Designing a minibinder against a DUF2911 domain-containing protein

The starting design is a 94-residue helical minibinder whose fourth and fifth helices lie across β-strands and adjoining loops of a DUF2911 domain-containing protein from Salinibacter altiplanensis. All structures and binding outcomes here are computed, and none has been measured.

Target sequence: MARAMAFIGDAYIHITYGRPLKRGRTIFGGLVGFDQLWAVGAHYASELFLTSPLNMGGTDVPSGAYSVFATPGASSWTLHLNSVLGMHQTDLYDPARDVLVVEVPVETLDEVTEALTIDFEHVDDGVDLRITWDQTRVRLPVRAPQRSR

Starting design: MSLREELSKLSKEEQLELIEEVFKEIVEKNKGLKDDDLVVEPEQIEILAELIKLDKDLKKFLTKLYRKVVETSNDAMVDRMTKFAMPLVQAAKR

A model of the two together, with the target as the first chain:
């Protein structure tokens, strides 16, 4: 299991995830089908924890813990944060329990990333949650909540 | 008198000292343990949760203490402190 973490002001964001390897396979559009829901990680969905509300992809997400799913497309992904934890792959996925559904563009990289990698890149007004595997990266902006005033 | 009422009667300085004292007790108790279990008393969580609900400056102070531990500690201690933060967040919502 791997983890990544960041602070945005008073908020702590933490994700734990499995790190599957490419092992010569085509990942997106192959092992992980386009337009197919995927539990980001290995076997179990990645789990995200927020100590305070954060704006993620334009939506304020309450403090708490969430499972991370994706529906990859060739040019964009739909990312989901879902309130059901401990789910094996997508076996019991319930879209009614999504707290975030957001589309993010695909970045195509020159180099292959052998192991699924999730990290936070610091930017001027927060962090970007990056999900990288094979030659594909997506970014989810994470910012201070819009209702913090 | 409720715990919140008792805590609100403390001066700001006394509230900050209490946050630091309780947080340090939790950190020290969890240093060097053989297993991964978090050792924290329910009363410690309740005190911290009520204090950070009273004032966002108290929440900021606790966050600074927590951040320092996370940023300067080994993986085992980071894991414990993350496990500590979950019940605190839940208690503070109530």
């Amino acid at each position: 299991m791997a983890r990544a973490m960041a602070f945005i002001g008073d908020a702590y964001i933490h994700i734990t995830y499995g790190r599957p390897l490419k092992r010569g396979r085509t990942i997106f559009g192959g092992l992980v089908g386009f337009d197919q829901l995927w539990a980001v990680g290995a076997h179990y969905a990645s789990e995200l924890f927020l100590t305070s509300p954060l704006n993620m992809g334009g939506t304020d997400v309450p403090s708490g813990a969430y499972s991370v799913f994706a529906t990859p497309g060739a040019s964009s992904w739909t990312l989901h944060l879902n309130s059901v934890l401990g789910m094996h792959q997508t076996d019991l996925y319930d879209p009614a329990r999504d707290v975030l559904v957001v589309e993010v563009p695909v970045e195509t990289l020159d180099e292959v990333t052998e192991a699924l990698t999730i990290d936070f890149e610091h930017v001027d007004d927060g962090v970007d949650l990056r999900i990288t595997w094979d030659q594909t990266r997506v970014r989810l902006p994470v910012r201070a909540p819009q209702r913090s005033r | 008198m409720s715990l919140r009422e008792e805590l609100s009667k403390l001066s700001k300085e006394e509230q900050l000292e209490l946050i630091e004292e309780v947080f340090k007790e939790i950190v020290e108790k969890n240093k060097g343990l053989k297993d991964d279990d978090l050792v924290v008393e329910p009363e410690q969580i309740e005190i911290l949760a009520e204090l950070i609900k009273l004032d966002k400056d108290l929440k900021k102070f606790l966050t600074k203490l927590y951040r320092k531990v996370v940023e300067t500690s080994n993986d085992a201690m980071v894991d414990r402190m993350t496990k500590f933060a979950m019940p605190l967040v839940q208690a503070a919502k109530r």

Binder helix 4 (positions 59 to 71 in what follows) lies against target F7, G9, D10, Y12 and S52. Helix 5 (positions 75 to 93) runs from target R3 and M5, past Y12, H14 and F49, to T51 and S63. Every substitution is in the binder, and each variant is compared with the parent sequence, the best design up to that point.

1. Binder R67 packs against target F7 and hydrogen-bonds to the backbone of target G9. Is R67M predicted to improve binding, or is it a liability? It is a severe liability, leaving no reliable pose. Methionine can mimic arginine's hydrocarbon stem but not its hydrogen bond, which probably anchors helix 4.

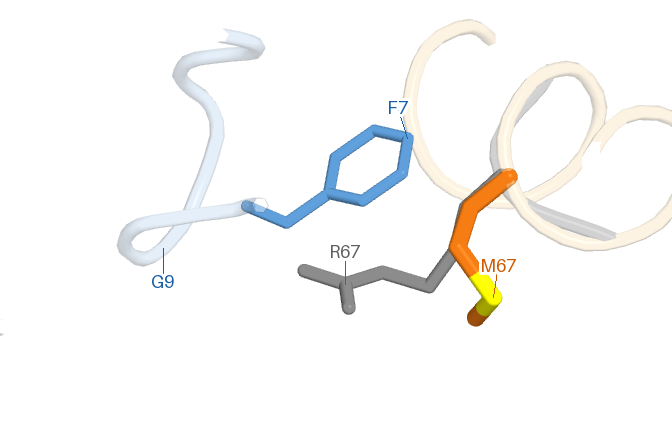
R67M overlaid on the parent's pose near target F7 and G9, with the old side chain gray, the new one orange and target residues blue. Throughout, dashed lines are the polar contacts of just the one model drawn; the discussion ignores those that don't recur across predictions.

2. Binder K60 grazes target D10, and binder M86 rests on target F49. Is K60N+M86V predicted to bind less well than the parent sequence? Yes, much weaker binding is predicted, with no dependable placement. Valine may be too short to cover the ring, and asparagine removes a positive charge near an aspartate; either could matter.

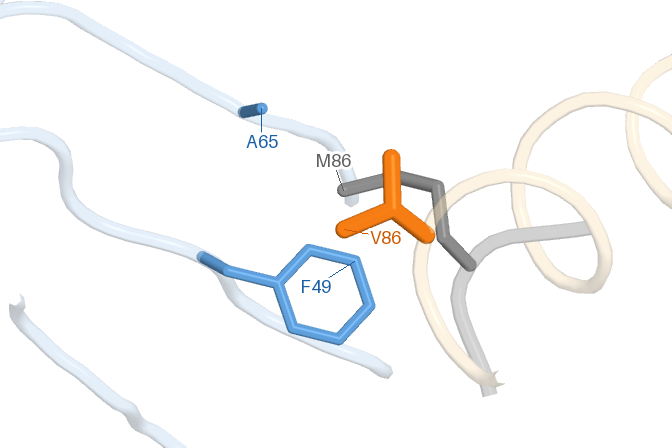
M86V with target F49 and A65.

3. Binder Y66 packs on target F7 and Y12, and binder A85 on target F49. Is Y66F+A85L expected to raise binding? It is, and this becomes the parent sequence. F66 keeps its partners, L85 reaches target Y12 as well as F49, and binder T82 now packs on Y12. Better nonpolar coverage of these rings is a plausible cause, though neither substitution is isolated.

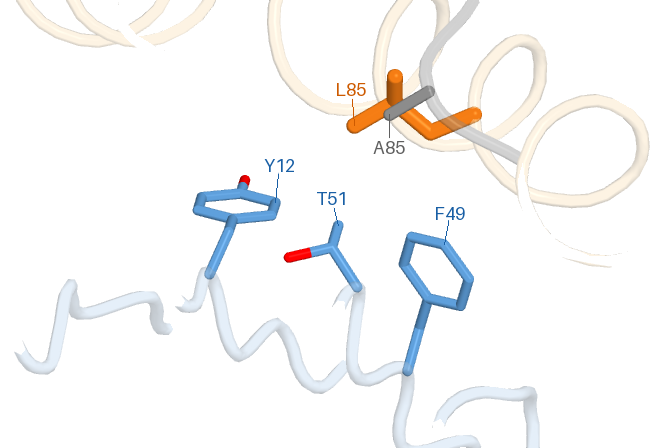
A85L with target Y12, F49 and T51.

4. Binder D79 forms a salt bridge with target R3, L85 packs on target Y12 and F49, and K93 hydrogen-bonds to the backbone of target S63. Does D79S+L85I+K93M reduce predicted affinity? Yes, it reduces it. The salt bridge and backbone bond disappear, I85 shifts from target F49 toward H14 and T51, and binder T82 and K59 lose their hydrogen bonds. These losses apparently outweigh a new salt bridge from binder K60 to target D10.

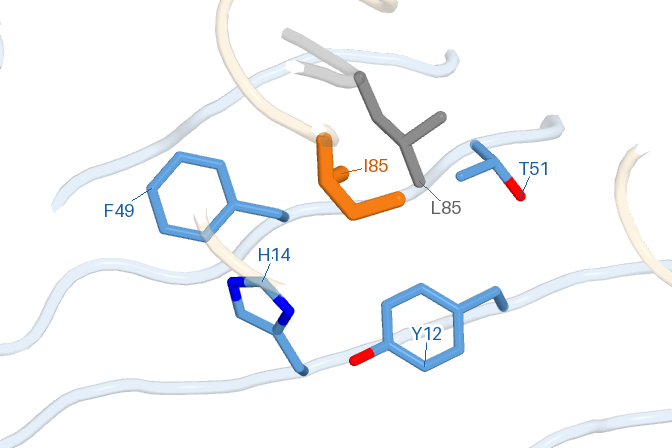
L85I with target Y12, H14, F49 and T51.

5. Binder D79 pairs with target R3, T82 hydrogen-bonds to target Y12 while packing among Y12, H14 and F49, and M86 covers target F49. What happens to predicted binding in the D79E+T82S+M86E variant? It goes down. E79 keeps the charge but hardly reaches target R3, S82 bonds to R3 in place of Y12, and E86 still lies on F49. Even conservative substitutions seem able to upset the geometry here.

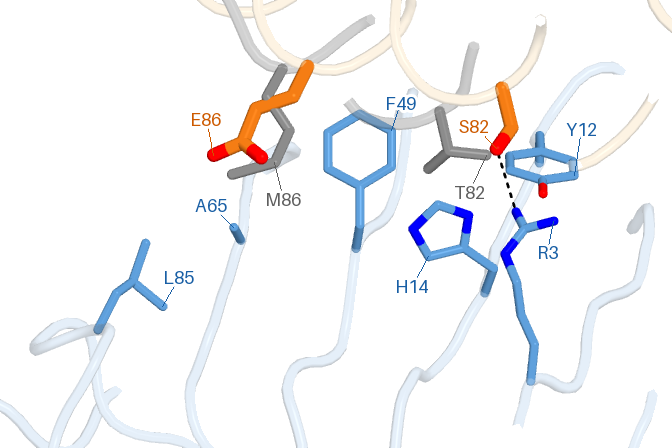
T82S and M86E with target R3, Y12, H14, F49, A65 and L85.

6. Binder T82 sits among target Y12, H14 and F49, hydrogen-bonded to Y12. How does T82I change predicted affinity? It falls sharply, and no credible complex emerges. Isoleucine keeps threonine's branching but is larger and has no hydroxyl, suggesting that this site needs a small hydrogen-bonding side chain.

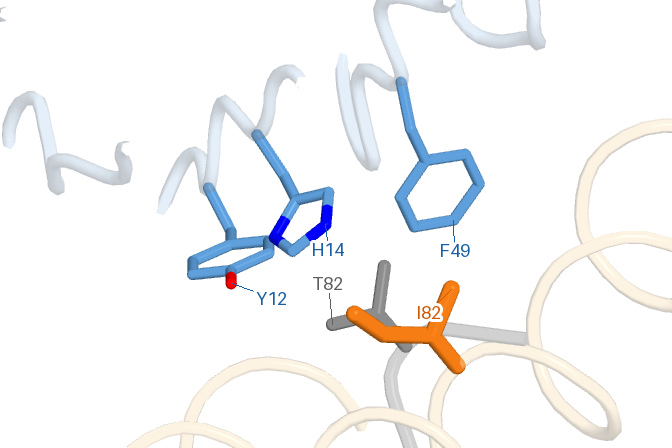
T82I with target Y12, H14 and F49.

7. Binder F66 contacts target F7 and Y12, and binder L85 contacts target Y12 and F49. Is F66Y+L85N a predicted improvement or a liability? It is a major liability, with the pose left uncertain. The starting design accommodates Y66, so suspicion falls on placing a polar amide against aromatic rings.

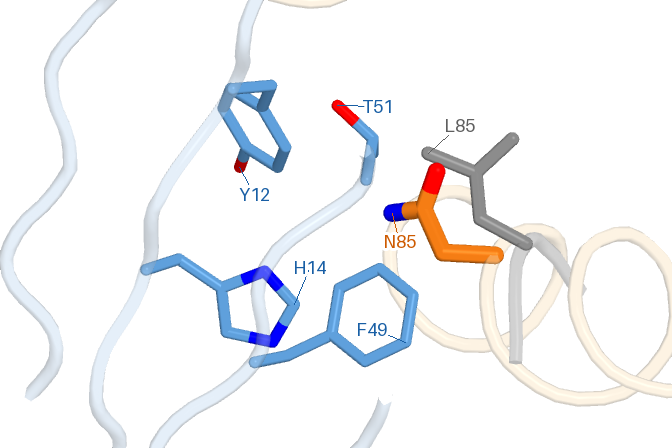
L85N with target Y12, H14, F49 and T51.

8. Binder K60 lies against target D10. Is K60N expected to bind less well than the parent sequence? Yes, weaker binding is expected. N60 still touches D10, so the contacts do not explain the drop, but losing a positive charge beside that aspartate might.

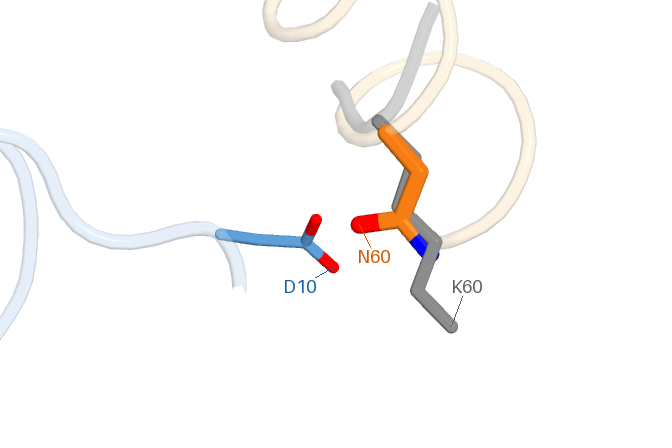
K60N with target D10.

9. Binder F66 packs on target F7 and Y12. Does F66W raise modelled binding? It doesn't; modelled binding is about flat, and F66 stays. W66 meets the same rings, while binder T82 stops packing on Y12. There seems to be room for a larger aromatic but little reward for it.

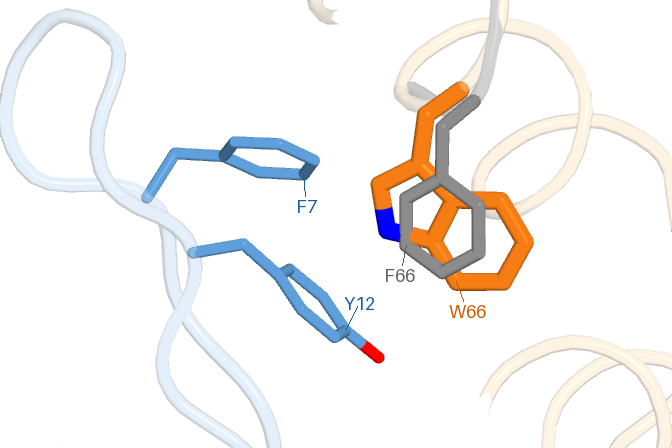
F66W with target F7 and Y12.

10. Binder K59 hydrogen-bonds to target S52, K60 touches target D10, and R67 engages target F7 and G9. Does K59H+K60R+R67M reduce predicted affinity? Yes, greatly, and the binder cannot be placed reliably. R67M had this effect alone in variant 1, so little can be inferred about the other substitutions.

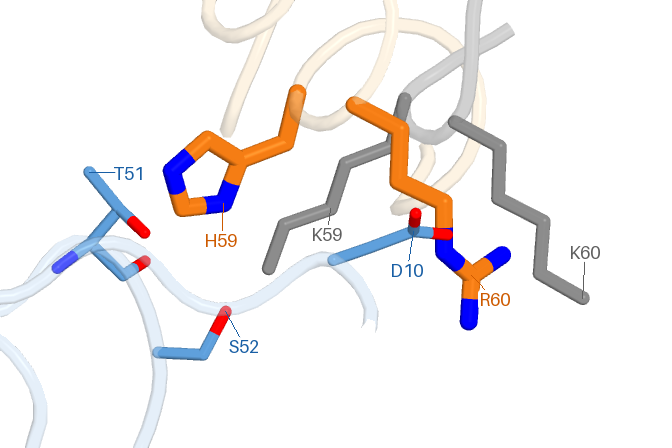
K59H and K60R with target D10, T51 and S52.

11. Binder T63 packs on target D10, and binder L85 on target Y12 and F49. What happens to predicted binding with T63L+L85A? It goes up, and both substitutions are kept. L63 only brushes target D10, T51 and S52, and A85 retains F49. Binder K64, V70 and V78 gain packing on target D10, M5 and R3, respectively, although binder K59 loses its hydrogen bond. The helices may simply settle better, and leucine at 85 proves dispensable.

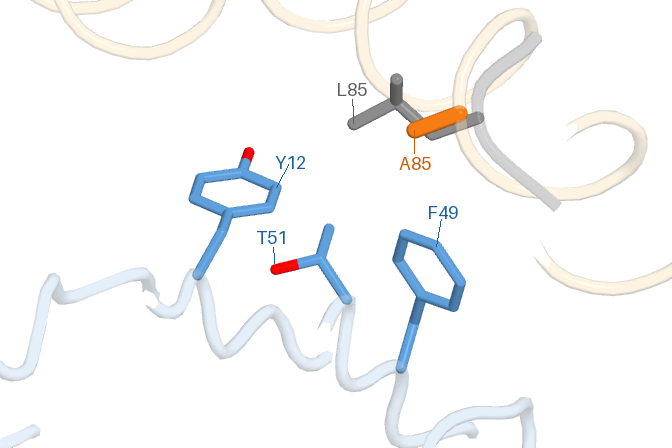
L85A with target Y12, F49 and T51.

12. Binder V78 packs on target R3 and M5, and binder A85 on target F49. How does predicted affinity respond to V78W+A85D? It falls steeply, with no trustworthy pose. Tryptophan may crowd a valine-sized space, and a carboxylate against phenylalanine would shed water without gaining a charged partner. Either could be responsible.

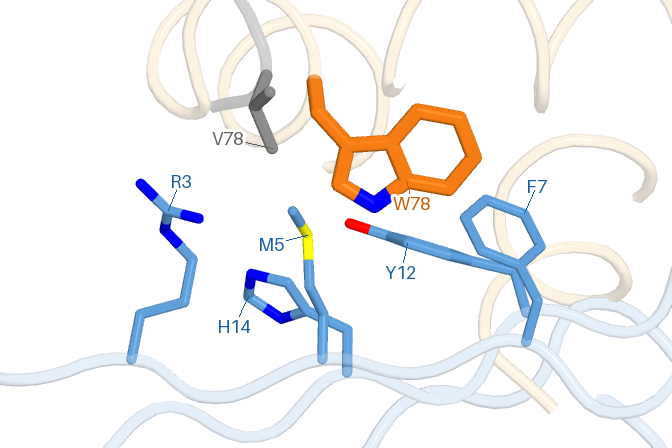
V78W overlaid on the parent's pose near target R3, M5, F7, Y12 and H14.

13. Binder L63 lightly touches target D10, T51 and S52. Is L63I predicted to help or hinder binding? It helps, and is carried forward. I63 packs on target D10, and binder V70, D79 and T82 gain packing on target Y12, R3 and F49, respectively, while binder K64 and V78 lose packing. The branched side chain may seat the helices better, but the contacts are mixed.

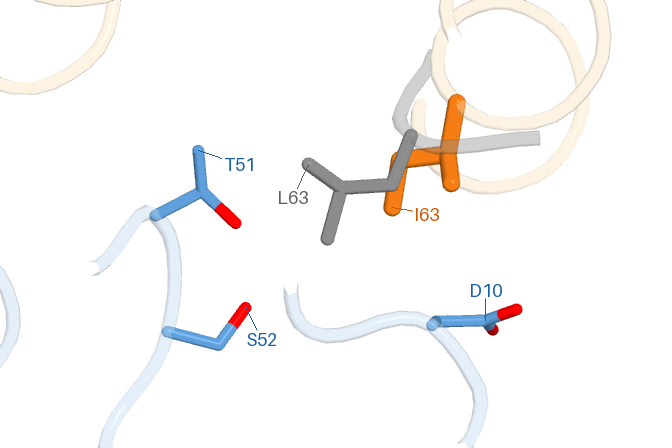
L63I with target D10, T51 and S52.

14. Binder I63 packs on target D10, M86 packs on target F49, and K93 hydrogen-bonds to target S63. Is I63L+M86K+K93N predicted to bind less well? No; better binding is predicted, and this is the new parent sequence. K86 covers target F49 and adds a salt bridge to target E47, N93 preserves the bonding to target S63, and L63 packs on target T51. Binder R67 also pairs with target D10, and K59 bonds to the backbone of target T51. The added polar contacts may explain the gain, though no single substitution can claim it.

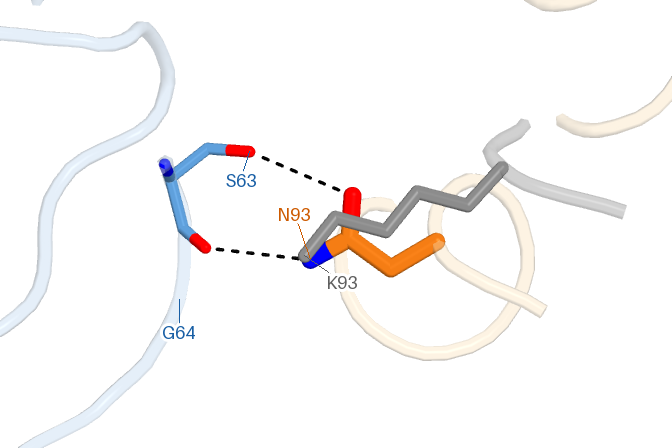
K93N with target S63 and G64.

15. Binder V89 packs on target F49, T51 and S63. Is V89L expected to raise binding? It isn't; it lowers it considerably. L89 keeps target F49 and T51 but loses S63, and binder N93 loses its hydrogen bonds there. The longer side chain probably props the helix end away from that loop.

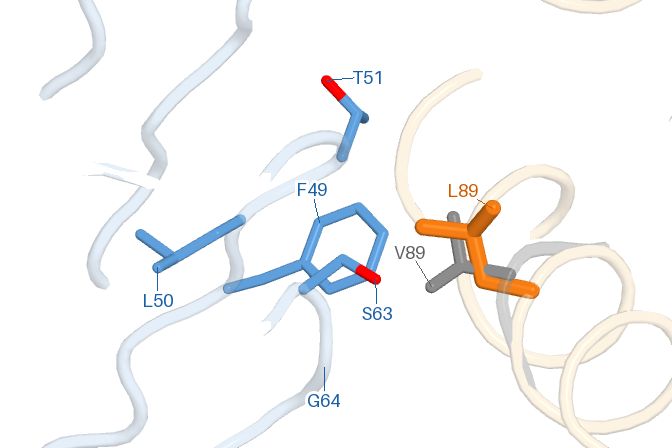
V89L with target F49, L50, T51, S63 and G64.

16. Binder F66 spans target F7 and Y12, and binder A85 rests on target F49. Does F66L+A85V reduce predicted affinity? Yes, substantially. L66 reaches only target Y12, V85 merely grazes target F49 and T51, and binder R67 loses its salt bridge. Leucine may be too small to span the rings, or valine's branching may fit poorly.

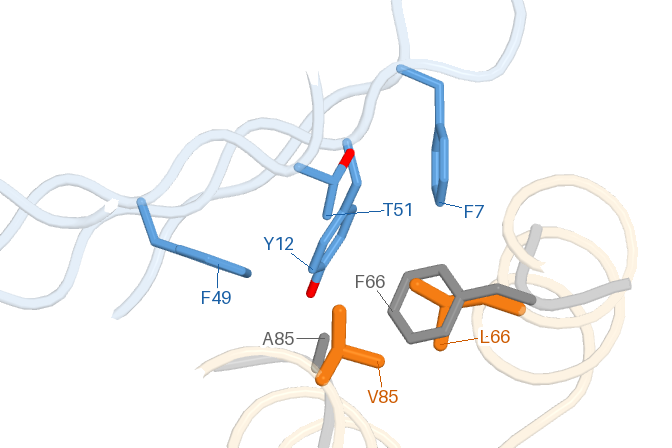
A85V and F66L with target F7, Y12, F49 and T51.

17. Binder K59 hydrogen-bonds to the backbone of target T51, T82 hydrogen-bonds to target Y12, and K86 pairs with target E47. What happens to predicted binding with K59S+T82M+K86L? It drops a long way. All these polar links vanish: S59 has no lasting contact, M82 only packs on target Y12 and H14, and L86 skims target F49. Nonpolar bulk appears to be a poor replacement.

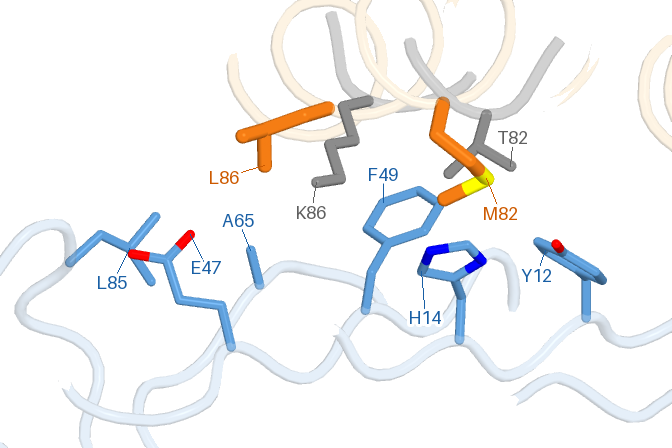
T82M and K86L with target Y12, H14, E47, F49, A65 and L85.

18. Binder E71 scarcely contacts target F7, and binder A85 packs on target F49. How does E71G+A85S change predicted affinity? It falls heavily, and no convincing pose remains. Glycine could destabilize helix 4, and serine brings a hydroxyl to a nonpolar contact, but their effects cannot be separated.

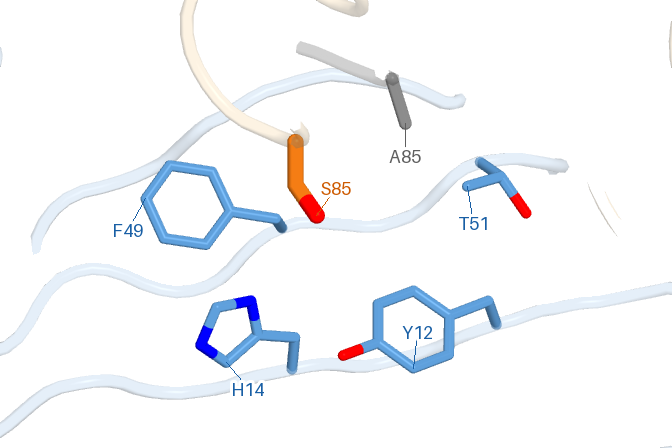
A85S with target Y12, H14, F49 and T51.

The best design is variant 14, which differs from the start by T63L+Y66F+M86K+K93N. It has a confidently modelled interface and is predicted to bind far better than the starting design.

Final design: MSLREELSKLSKEEQLELIEEVFKEIVEKNKGLKDDDLVVEPEQIEILAELIKLDKDLKKFLLKLFRKVVETSNDAMVDRMTKFAKPLVQAANR

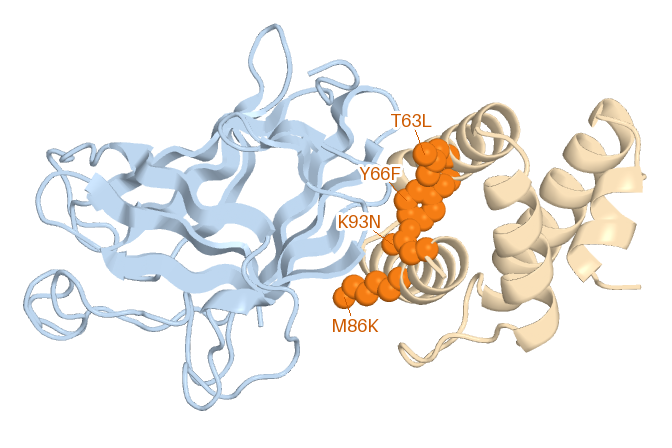
The final complex, with the target pale blue, the binder pale orange and side chains that differ from the start as orange spheres.

Against this target, the predictions favor close packing on the aromatic patch of F7, Y12 and F49, held by well-placed polar contacts. On binder helix 4, they favor an aromatic at 66, with phenylalanine and tryptophan comparable, and arginine at 67 to engage target F7, G9 and D10. Lysine suits 60, near target D10, and leucine or isoleucine suits 63, depending on the surrounding sequence.

On binder helix 5, they favor threonine at 82 for target Y12 and H14, alanine or leucine at 85 for target F49, and valine at 89. The best design also uses valines at 70 and 78 over target M5, aspartates at 75 and 79 for target R3, lysine at 86 for target E47, and asparagine at 93 for target S63.

The clearest things to avoid, each predicted to weaken binding alone, are R67M, T82I, V89L and, less severely, K60N. Polar or β-branched residues at 85, tryptophan at 78 and glycine at 71 also look unfavorable, but each appears only alongside other substitutions.